# Tuning a nanobody against an archaeal Sigma 54 modulation protein / S30EA ribosomal protein

The target is the Sigma 54 modulation protein / S30EA ribosomal protein from Archaea; the sequence shown may be one domain of it.

Target sequence: MNVELVKFPEFDEVDEKLFESALSHFFKKVGEDAKLHLDLKQYKKGGLRIQHEVHGTLSIRGKKFFASNEDWILINTLQSVLDKLAKEVKKADSKKD

Starting nanobody, the first template: QVQLVESGGGLVQPGGSLRLSCAASRSISGLFYMGWYRQAPGKERESVASHVRGDSPTYADSVKGRFTISRDNAKNTVYLQMNSLKPEDTAVYYCTTFYLRESSPSWGQGTQVTVSS

Here is the predicted structure of the unmutated complex.
Amino acid sequence: MNVELVKFPEFDEVDEKLFESALSHFFKKVGEDAKLHLDLKQYKKGGLRIQHEVHGTLSIRGKKFFASNEDWILINTLQSVLDKLAKEVKKADSKKD
Amino acid sequence: QVQLVESGGGLVQPGGSLRLSCAASRSISGLFYMGWYRQAPGKERESVASHVRGDSPTYADSVKGRFTISRDNAKNTVYLQMNSLKPEDTAVYYCTTFYLRESSPSWGQGTQVTVSS
């Protein structure tokens, strides 16, 4: 599992388990030879609330794919980026048939 | 940051067996992910075997039924048992582990496996 996390905070126990599950399912969908890079930016908005912006880059079989998402809940933001990347890989694979 | 050292590689005849070991510098009982990759000359590095905590191991199609990933938590060691070796299995084999709290996986330096008569 080739993954790099940039600017991510320490996860609490619940979020850690959710992200572990999300990564496992993602690599099973796209392939274990993929390289994933996730970059996090956090913004204070509307007082004390923090918005999470995640940018994902996926390299597999000589191709690169990009996705991003913003949400108030970090794990939801992460899951959305992974789902978008997996959809892009599936779309690219379908065009090769 | 985990340091990984592979061993057990070498020259073996076709049909032979080897067991690769990967010694970790700290406890592996809390690992999220452990795996073995290989790289043959002129080829890209490829996944051979992987294990995610709480799940069954995953193998490349080319090694299913011949290779087995395992671990010994007491020895802080990950293993790859390689049976029925073929010339096509000739490569440098890399161990990798990942804790989510680390920003990226740890990789070993690799160990050479050569299958030749």

No binding was measured for this document: every structure, contact and outcome in it is computed, and every effect is a prediction.

## Step 1: Y33->N + V52->L + S103->M

Three binder positions change together. In CDR1, Y33 rests on target M1 and its side chain hydrogen-bonds to the backbone of M1. In CDR2, V52 sits against target S24. In CDR3, S103 pairs backbone to backbone with target L5. The swaps bring in a smaller polar side chain, a longer greasy one, and a long flexible one.

The trio scores below the template, so all three positions revert. The model finds no placement it trusts, leaving no new contacts to read. Asparagine lacks tyrosine's ring, which may weaken the cover over M1, but the three effects cannot be separated.

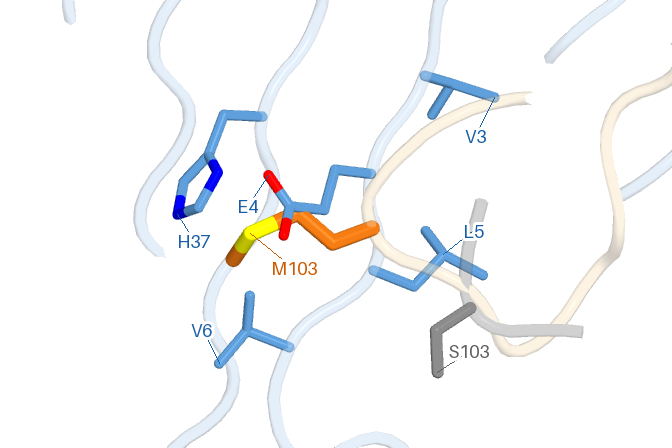
The binder's S103->M, laid onto the earlier design's pose, with the old side chain in gray, the new one in orange and target residues V3, E4, L5, V6 and H37 in blue. In every panel, a dashed line is a polar contact in that particular model; the discussion ignores those that don't recur across predictions.

## Step 2: D55->E + S103->G

D55, in CDR2, forms a salt bridge with target K28. S103 is again the CDR3 residue whose backbone pairs with target L5. One swap lengthens an acid; the other removes a side chain altogether.

This pair scores above the template, and both swaps carry forward. E55 keeps the salt bridge and adds a hydrogen bond to target S24, while G103 keeps its backbone pairing. Elsewhere, the binder's F32 now reaches S24 too. Glutamate's extra length probably lets it serve both partners, though the gain cannot be divided between the two swaps.

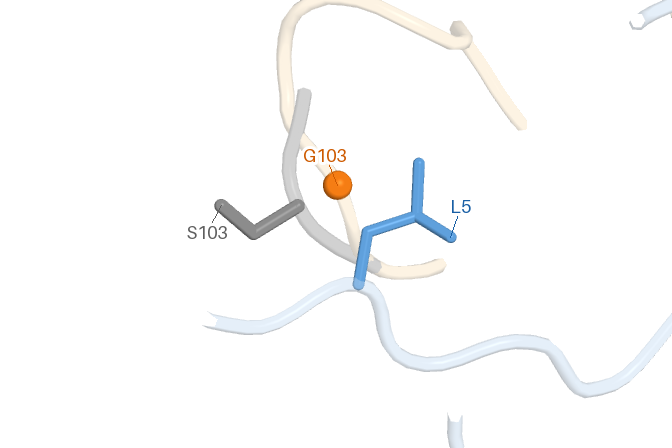
The binder's S103->G beside target L5.

## Step 3: F32->W

F32, in CDR1, lies against target M1, E20 and S24. The swap trades one aromatic side chain for a larger one.

The result is far below the template, and F32 stays. W32 still covers M1 and E20 but touches L23 instead of S24. Two CDR2 neighbors also lose their hold on S24: V52 its packing and E55 its hydrogen bond. Tryptophan's bulk is the likely trouble, pushing nearby contacts out of place.

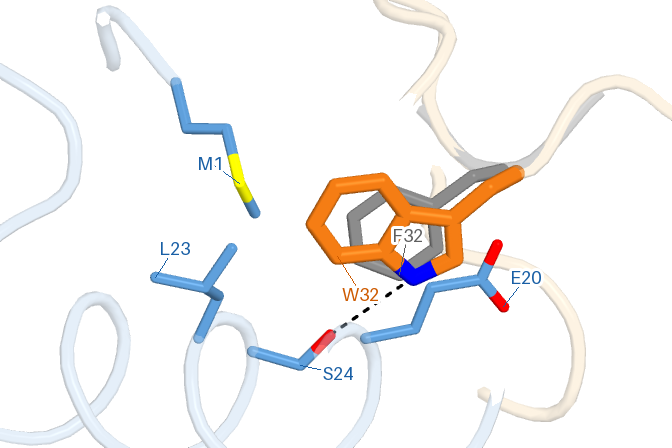
The binder's F32->W among target residues M1, E20, L23 and S24.

## Step 4: L100->F

L100, in CDR3, is buried against target L5, F11, E16 and F19. Phenylalanine is also greasy, but bulkier and flat.

It scores below the template, and L100 is kept. F100 holds on to only E16 and F19. The binder's F98 picks up L5, while F32 lets go of S24. Leucine's more compact shape seems to suit this mostly greasy patch better than a ring does.

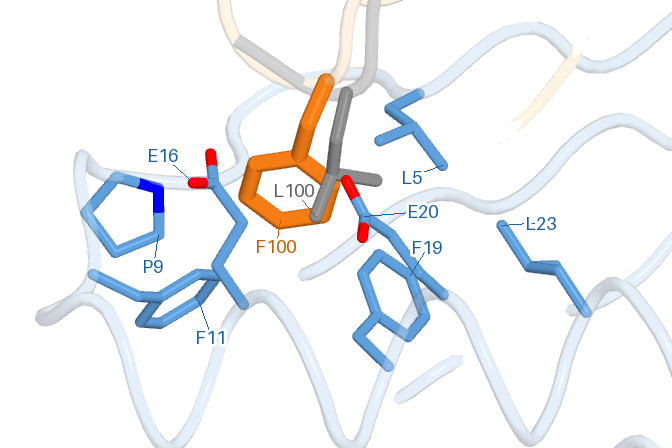
The binder's L100->F among target residues L5, P9, F11, E16, F19, E20 and L23.

## Step 5: F32->Y + S56->W + G103->H

F32 covers target M1, E20 and S24, and G103 pairs through its backbone with target L5. S56, in CDR2, has no lasting contact with the target. The swaps add a hydroxyl to the first, a large aromatic to the second and a ring to the third.

Together they land far below the template, and none is kept. The predicted pose is too uncertain to show what the new side chains do. Two of the swaps add considerable bulk, which may disturb the fit, but nothing here says which one matters most.

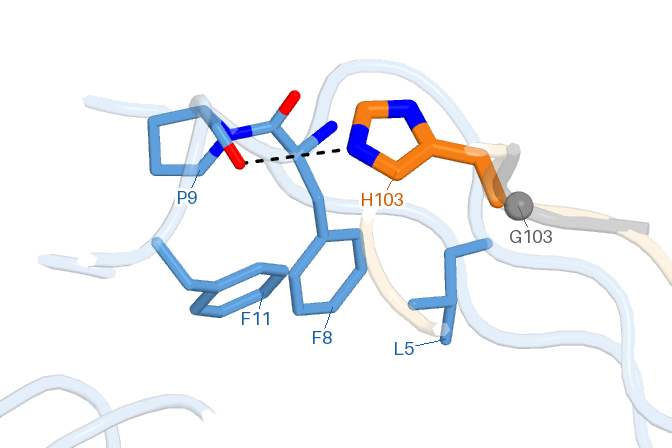
The binder's G103->H near target residues L5, F8, P9 and F11.

## Step 6: F32->L

F32 is tested alone again, still resting on target M1, E20 and S24. Leucine keeps the greasy character but gives up the ring.

The design scores below the template, so F32 returns. L32 keeps M1 and E20 and loses S24, as does the binder's V52. L100 gains a contact with E20, which evidently does not make up the difference. The smaller side chain probably covers less of the target.

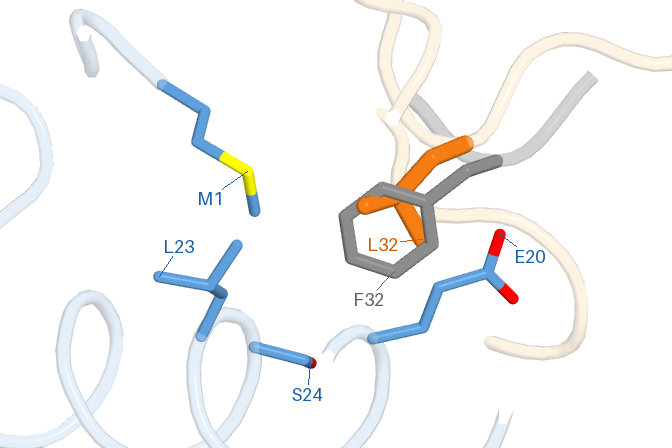
The binder's F32->L among target residues M1, E20, L23 and S24.

## Step 7: Y33->H

Y33 packs against target M1, and its side chain hydrogen-bonds to the M1 backbone. Histidine is smaller, but still both aromatic and polar.

This swap scores above the template and carries forward. H33 preserves both of the old contacts. Around it, the binder's S50 now meets target E32 and L100 meets E20, while F32 gives up S24. A likely reading is that histidine does tyrosine's work in less space, letting its neighbors settle closer.

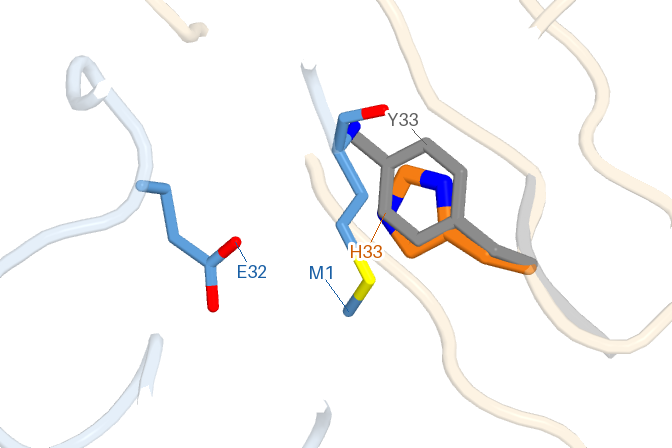
The binder's Y33->H beside target residues M1 and E32.

## Step 8: F32->L + V52->I + R101->K

In the current template, F32 covers target M1, E20 and L23, and V52 touches S24. R101, in CDR3, makes only slight contact with target E16. Every swap here is conservative: greasy for greasy, positive for positive.

The trio scores below the template and is dropped. L32 loses L23, I52 gains M1 while keeping S24, and K101 remains only lightly in touch with E16. E55 loses its hydrogen bond to S24. The smaller side chain at 32 may be the cost, but this step alone cannot show it.

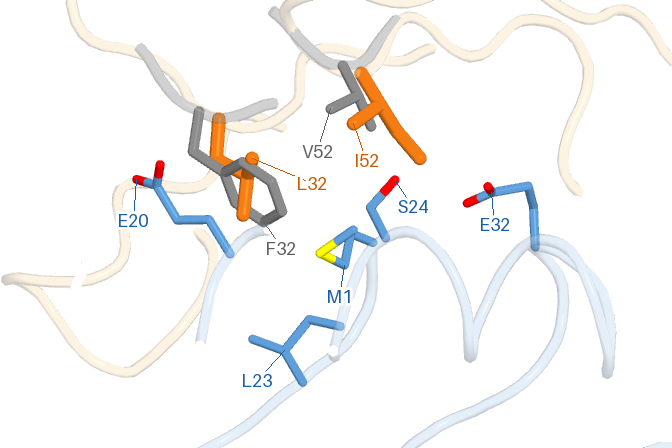
The binder's F32->L and V52->I among target residues M1, E20, L23, S24 and E32.

## Step 9: F32->L

The first of those swaps now stands by itself. F32 again starts from target M1, E20 and L23.

The score is below the template once more, and F32 remains. L32 keeps M1 and E20 but not L23, and no other contact changes. With nothing else altered, the lost cover over a greasy target residue is the simplest explanation.

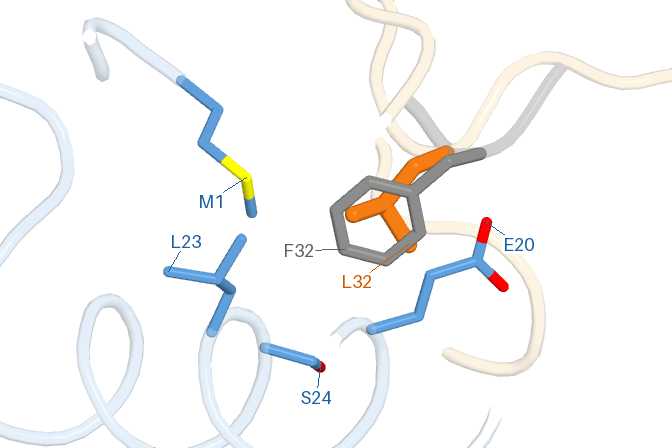
The binder's F32->L, on its own, among target residues M1, E20, L23 and S24.

## Step 10: H33->I + G103->M

H33 packs on target M1 and hydrogen-bonds to its backbone, and G103 pairs backbone to backbone with target L5. Both swaps bring in greasy side chains.

The pair falls far below the template, and both positions revert. The model offers no reliable pose. Isoleucine's side chain cannot form a hydrogen bond, so the one to M1 must be lost; how much methionine adds to the damage stays unknown.

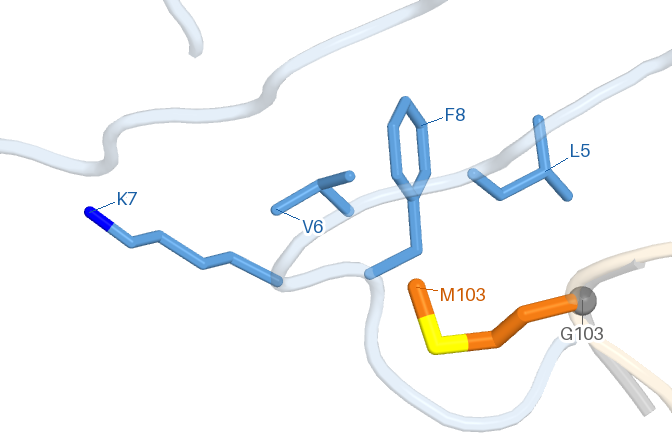
The binder's G103->M, laid onto the earlier design's pose, near target residues L5, V6, K7 and F8.

## Step 11: H33->N + R53->P + G103->K

H33 and G103 hold the same contacts with target M1 and L5 as before. R53, in CDR2, forms a salt bridge with target E20, though the like-charged K17 lies close by. The swaps put a smaller polar group, an uncharged ring and a positive chain in their places.

The outcome is far below the template, and nothing is kept. Again the pose cannot be trusted. Proline carries no charge, so the salt bridge to E20 cannot survive, which probably hurts; the other two swaps may hurt as well.

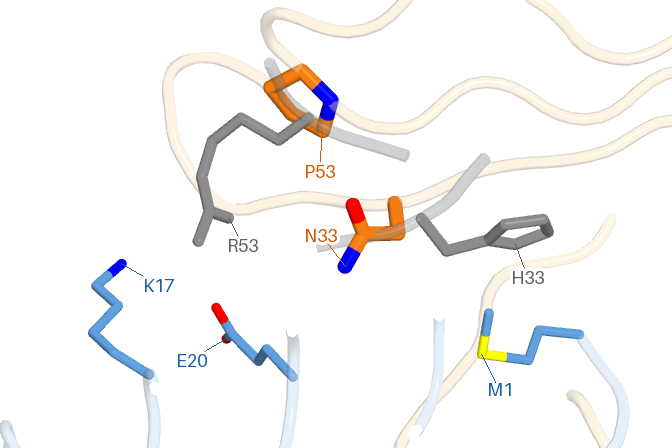
The binder's H33->N and R53->P, laid onto the earlier design's pose, near target residues M1, K17 and E20.

## Step 12: S50->I

S50, in CDR2, both touches target E32 and hydrogen-bonds to it. Isoleucine is larger and entirely greasy.

The design drops far below the template, and S50 stays. I50 still touches E32 but cannot hydrogen-bond to it. H33 forms a hydrogen bond to E32 instead, and S47 forms one to target D33, while V52 loses S24. A greasy side chain facing an acid is probably a poor match, one those new bonds do not offset.

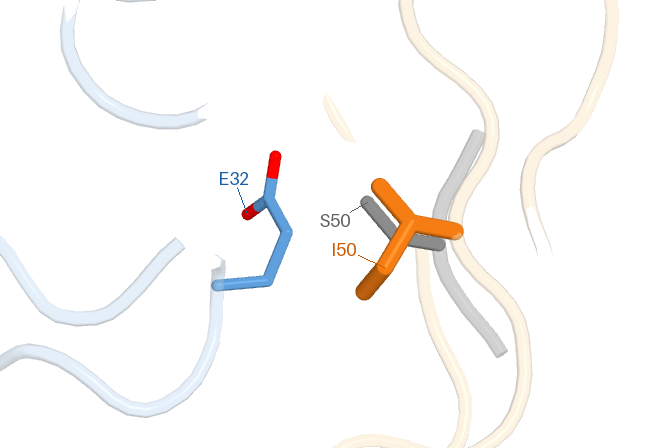
The binder's S50->I beside target E32.

## Step 13: H33->F

H33 still packs on target M1 and hydrogen-bonds to its backbone. Phenylalanine keeps an aromatic ring but has no polar group.

It scores below the template, and H33 is retained. F33 covers M1 without the hydrogen bond. The contacts of S50 with target E32 and of L100 with target E20 also disappear. Since the ring survives and the polarity does not, the missing hydrogen bond is a likely cause.

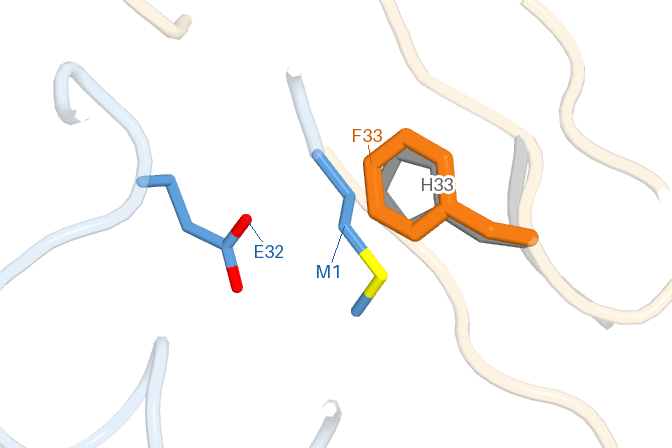
The binder's H33->F beside target residues M1 and E32.

## Step 14: R53->Y

R53 is now changed alone, from its salt bridge with target E20 and its place near target K17. Tyrosine is polar and aromatic, but uncharged.

The score is far below the template, and R53 remains. Y53 finds no stable partner on the target, and the whole predicted pose moves. The lost charge pairing with E20 probably matters more than any relief from K17.

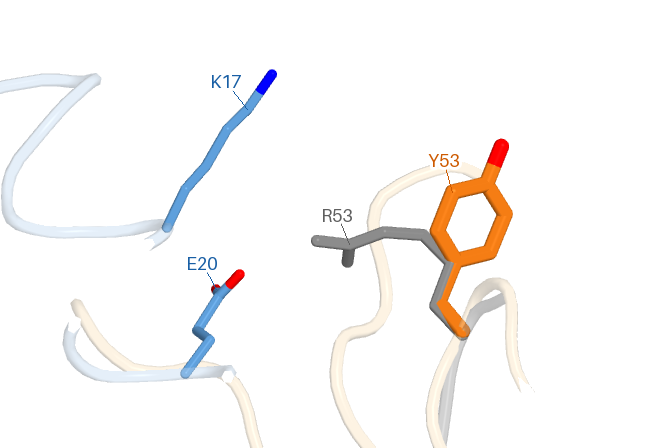
The binder's R53->Y near target residues K17 and E20.

## Step 15: F32->L + T58->K + P105->N

F32 covers target M1, E20 and L23. T58, in CDR2, lightly touches target E32, and P105, in CDR3, brushes target M1, N2 and V3. Leucine returns at 32, now alongside a positive charge and a polar amide.

This combination scores above the template, and all three swaps carry forward. L32 loses L23 as before, and V52 loses S24. K58 lies loosely near K28 and E32. N105 changes most: its side chain hydrogen-bonds to the backbones of M1 and V3, its backbone pairs with V3, and it packs on N2. F98 gains L23 and S104 gains E4. Because F32->L scored lower by itself, the gain probably depends on its companions, but their shares are unresolved.

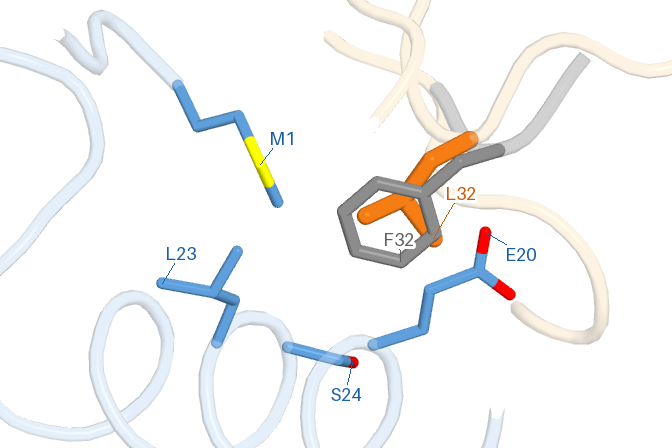
The binder's F32->L among target residues M1, E20, L23 and S24.

## Step 16: F98->V + G103->S

F98, in CDR3, covers target M1, V3 and L23, while G103 keeps its backbone pairing with L5. Valine is a smaller greasy residue; serine restores the original side chain at 103.

The pair scores far below the template, and both revert. No dependable pose emerges. Valine probably covers too little of the greasy surface, though serine's part is not isolated.

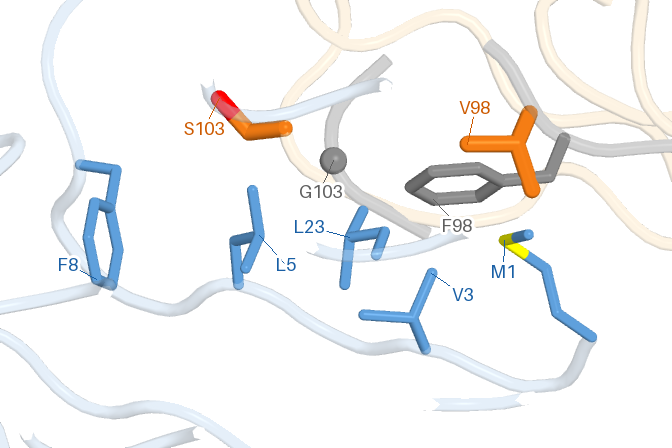
The binder's F98->V and G103->S near target residues M1, V3, L5, F8 and L23.

## Step 17: F98->S

F98 changes alone, from the same contacts with target M1, V3 and L23. Serine is small and polar.

The result is again far below the template, and F98 stays. The model cannot place the variant with confidence. Here the loss belongs to position 98 alone, and trading a large greasy ring for a small polar group is the likely reason.

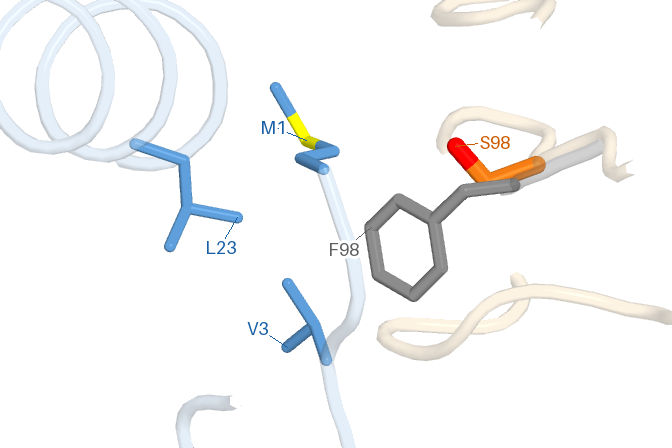
The binder's F98->S, laid onto the earlier design's pose, near target residues M1, V3 and L23.

## Step 18: V52->I

V52 currently touches only target M1. Isoleucine is one carbon larger and just as greasy.

The swap scores above the template and is kept. I52 covers M1, S24 and E32. L32 regains L23, K58 packs on E32, and S47 packs on D33. In exchange, Y37 loses its hydrogen bond to the E32 backbone, and S47 loses both its packing on E32 and its backbone hydrogen bond to D33. The added greasy surface probably outweighs those losses.

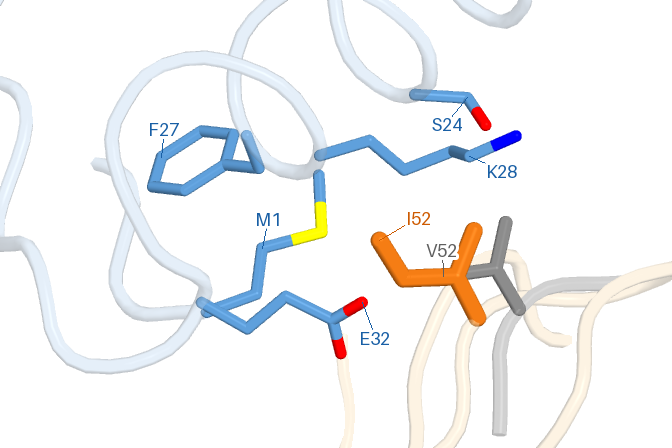
The binder's V52->I among target residues M1, S24, F27, K28 and E32.

## The final design

The last template is the best design overall, and it scores far above the starting one. It carries F32->L, Y33->H, V52->I, D55->E, T58->K, S103->G and P105->N.

Final sequence: QVQLVESGGGLVQPGGSLRLSCAASRSISGLLHMGWYRQAPGKERESVASHIRGESPKYADSVKGRFTISRDNAKNTVYLQMNSLKPEDTAVYYCTTFYLREGSNSWGQGTQVTVSS

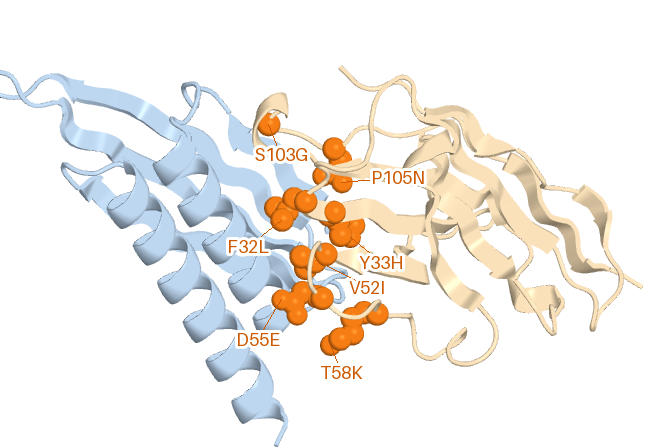
The whole final complex, with the target in pale blue, the binder in pale orange and the side chains that differ from the start as orange spheres.

## What this target wants from a binder

The predictions favor a greasy core ringed by matched polar contacts. At the core, binder F98 should stay a large aromatic over target V3, and L100 should stay leucine against F11, F19 and their neighbors. Position 52 favors isoleucine in the final setting, although the same swap sat in a losing group earlier. Position 32 needs a greasy side chain but not tryptophan; leucine trailed phenylalanine when tested alone, and appears in the best design only with its companions.

Charge and polarity matter around that core. R53 should keep its positive charge for target E20, and an acid at 55 suits K28. S50 should stay small and polar beside E32. Position 33 favors a ring that can also hydrogen-bond to the M1 backbone, with histidine ahead of tyrosine and phenylalanine.

Some lessons are less certain. Glycine at 103 keeps the backbone pairing with L5, and larger side chains there appear only in losing groups, always beside other swaps. N105 gains convincing contacts with the target's first strand, and K58 sits near E32, but neither was tested alone.

What to avoid, then, is shrinking F98, removing the charge at 53, placing grease at 50, or adding bulk at 32.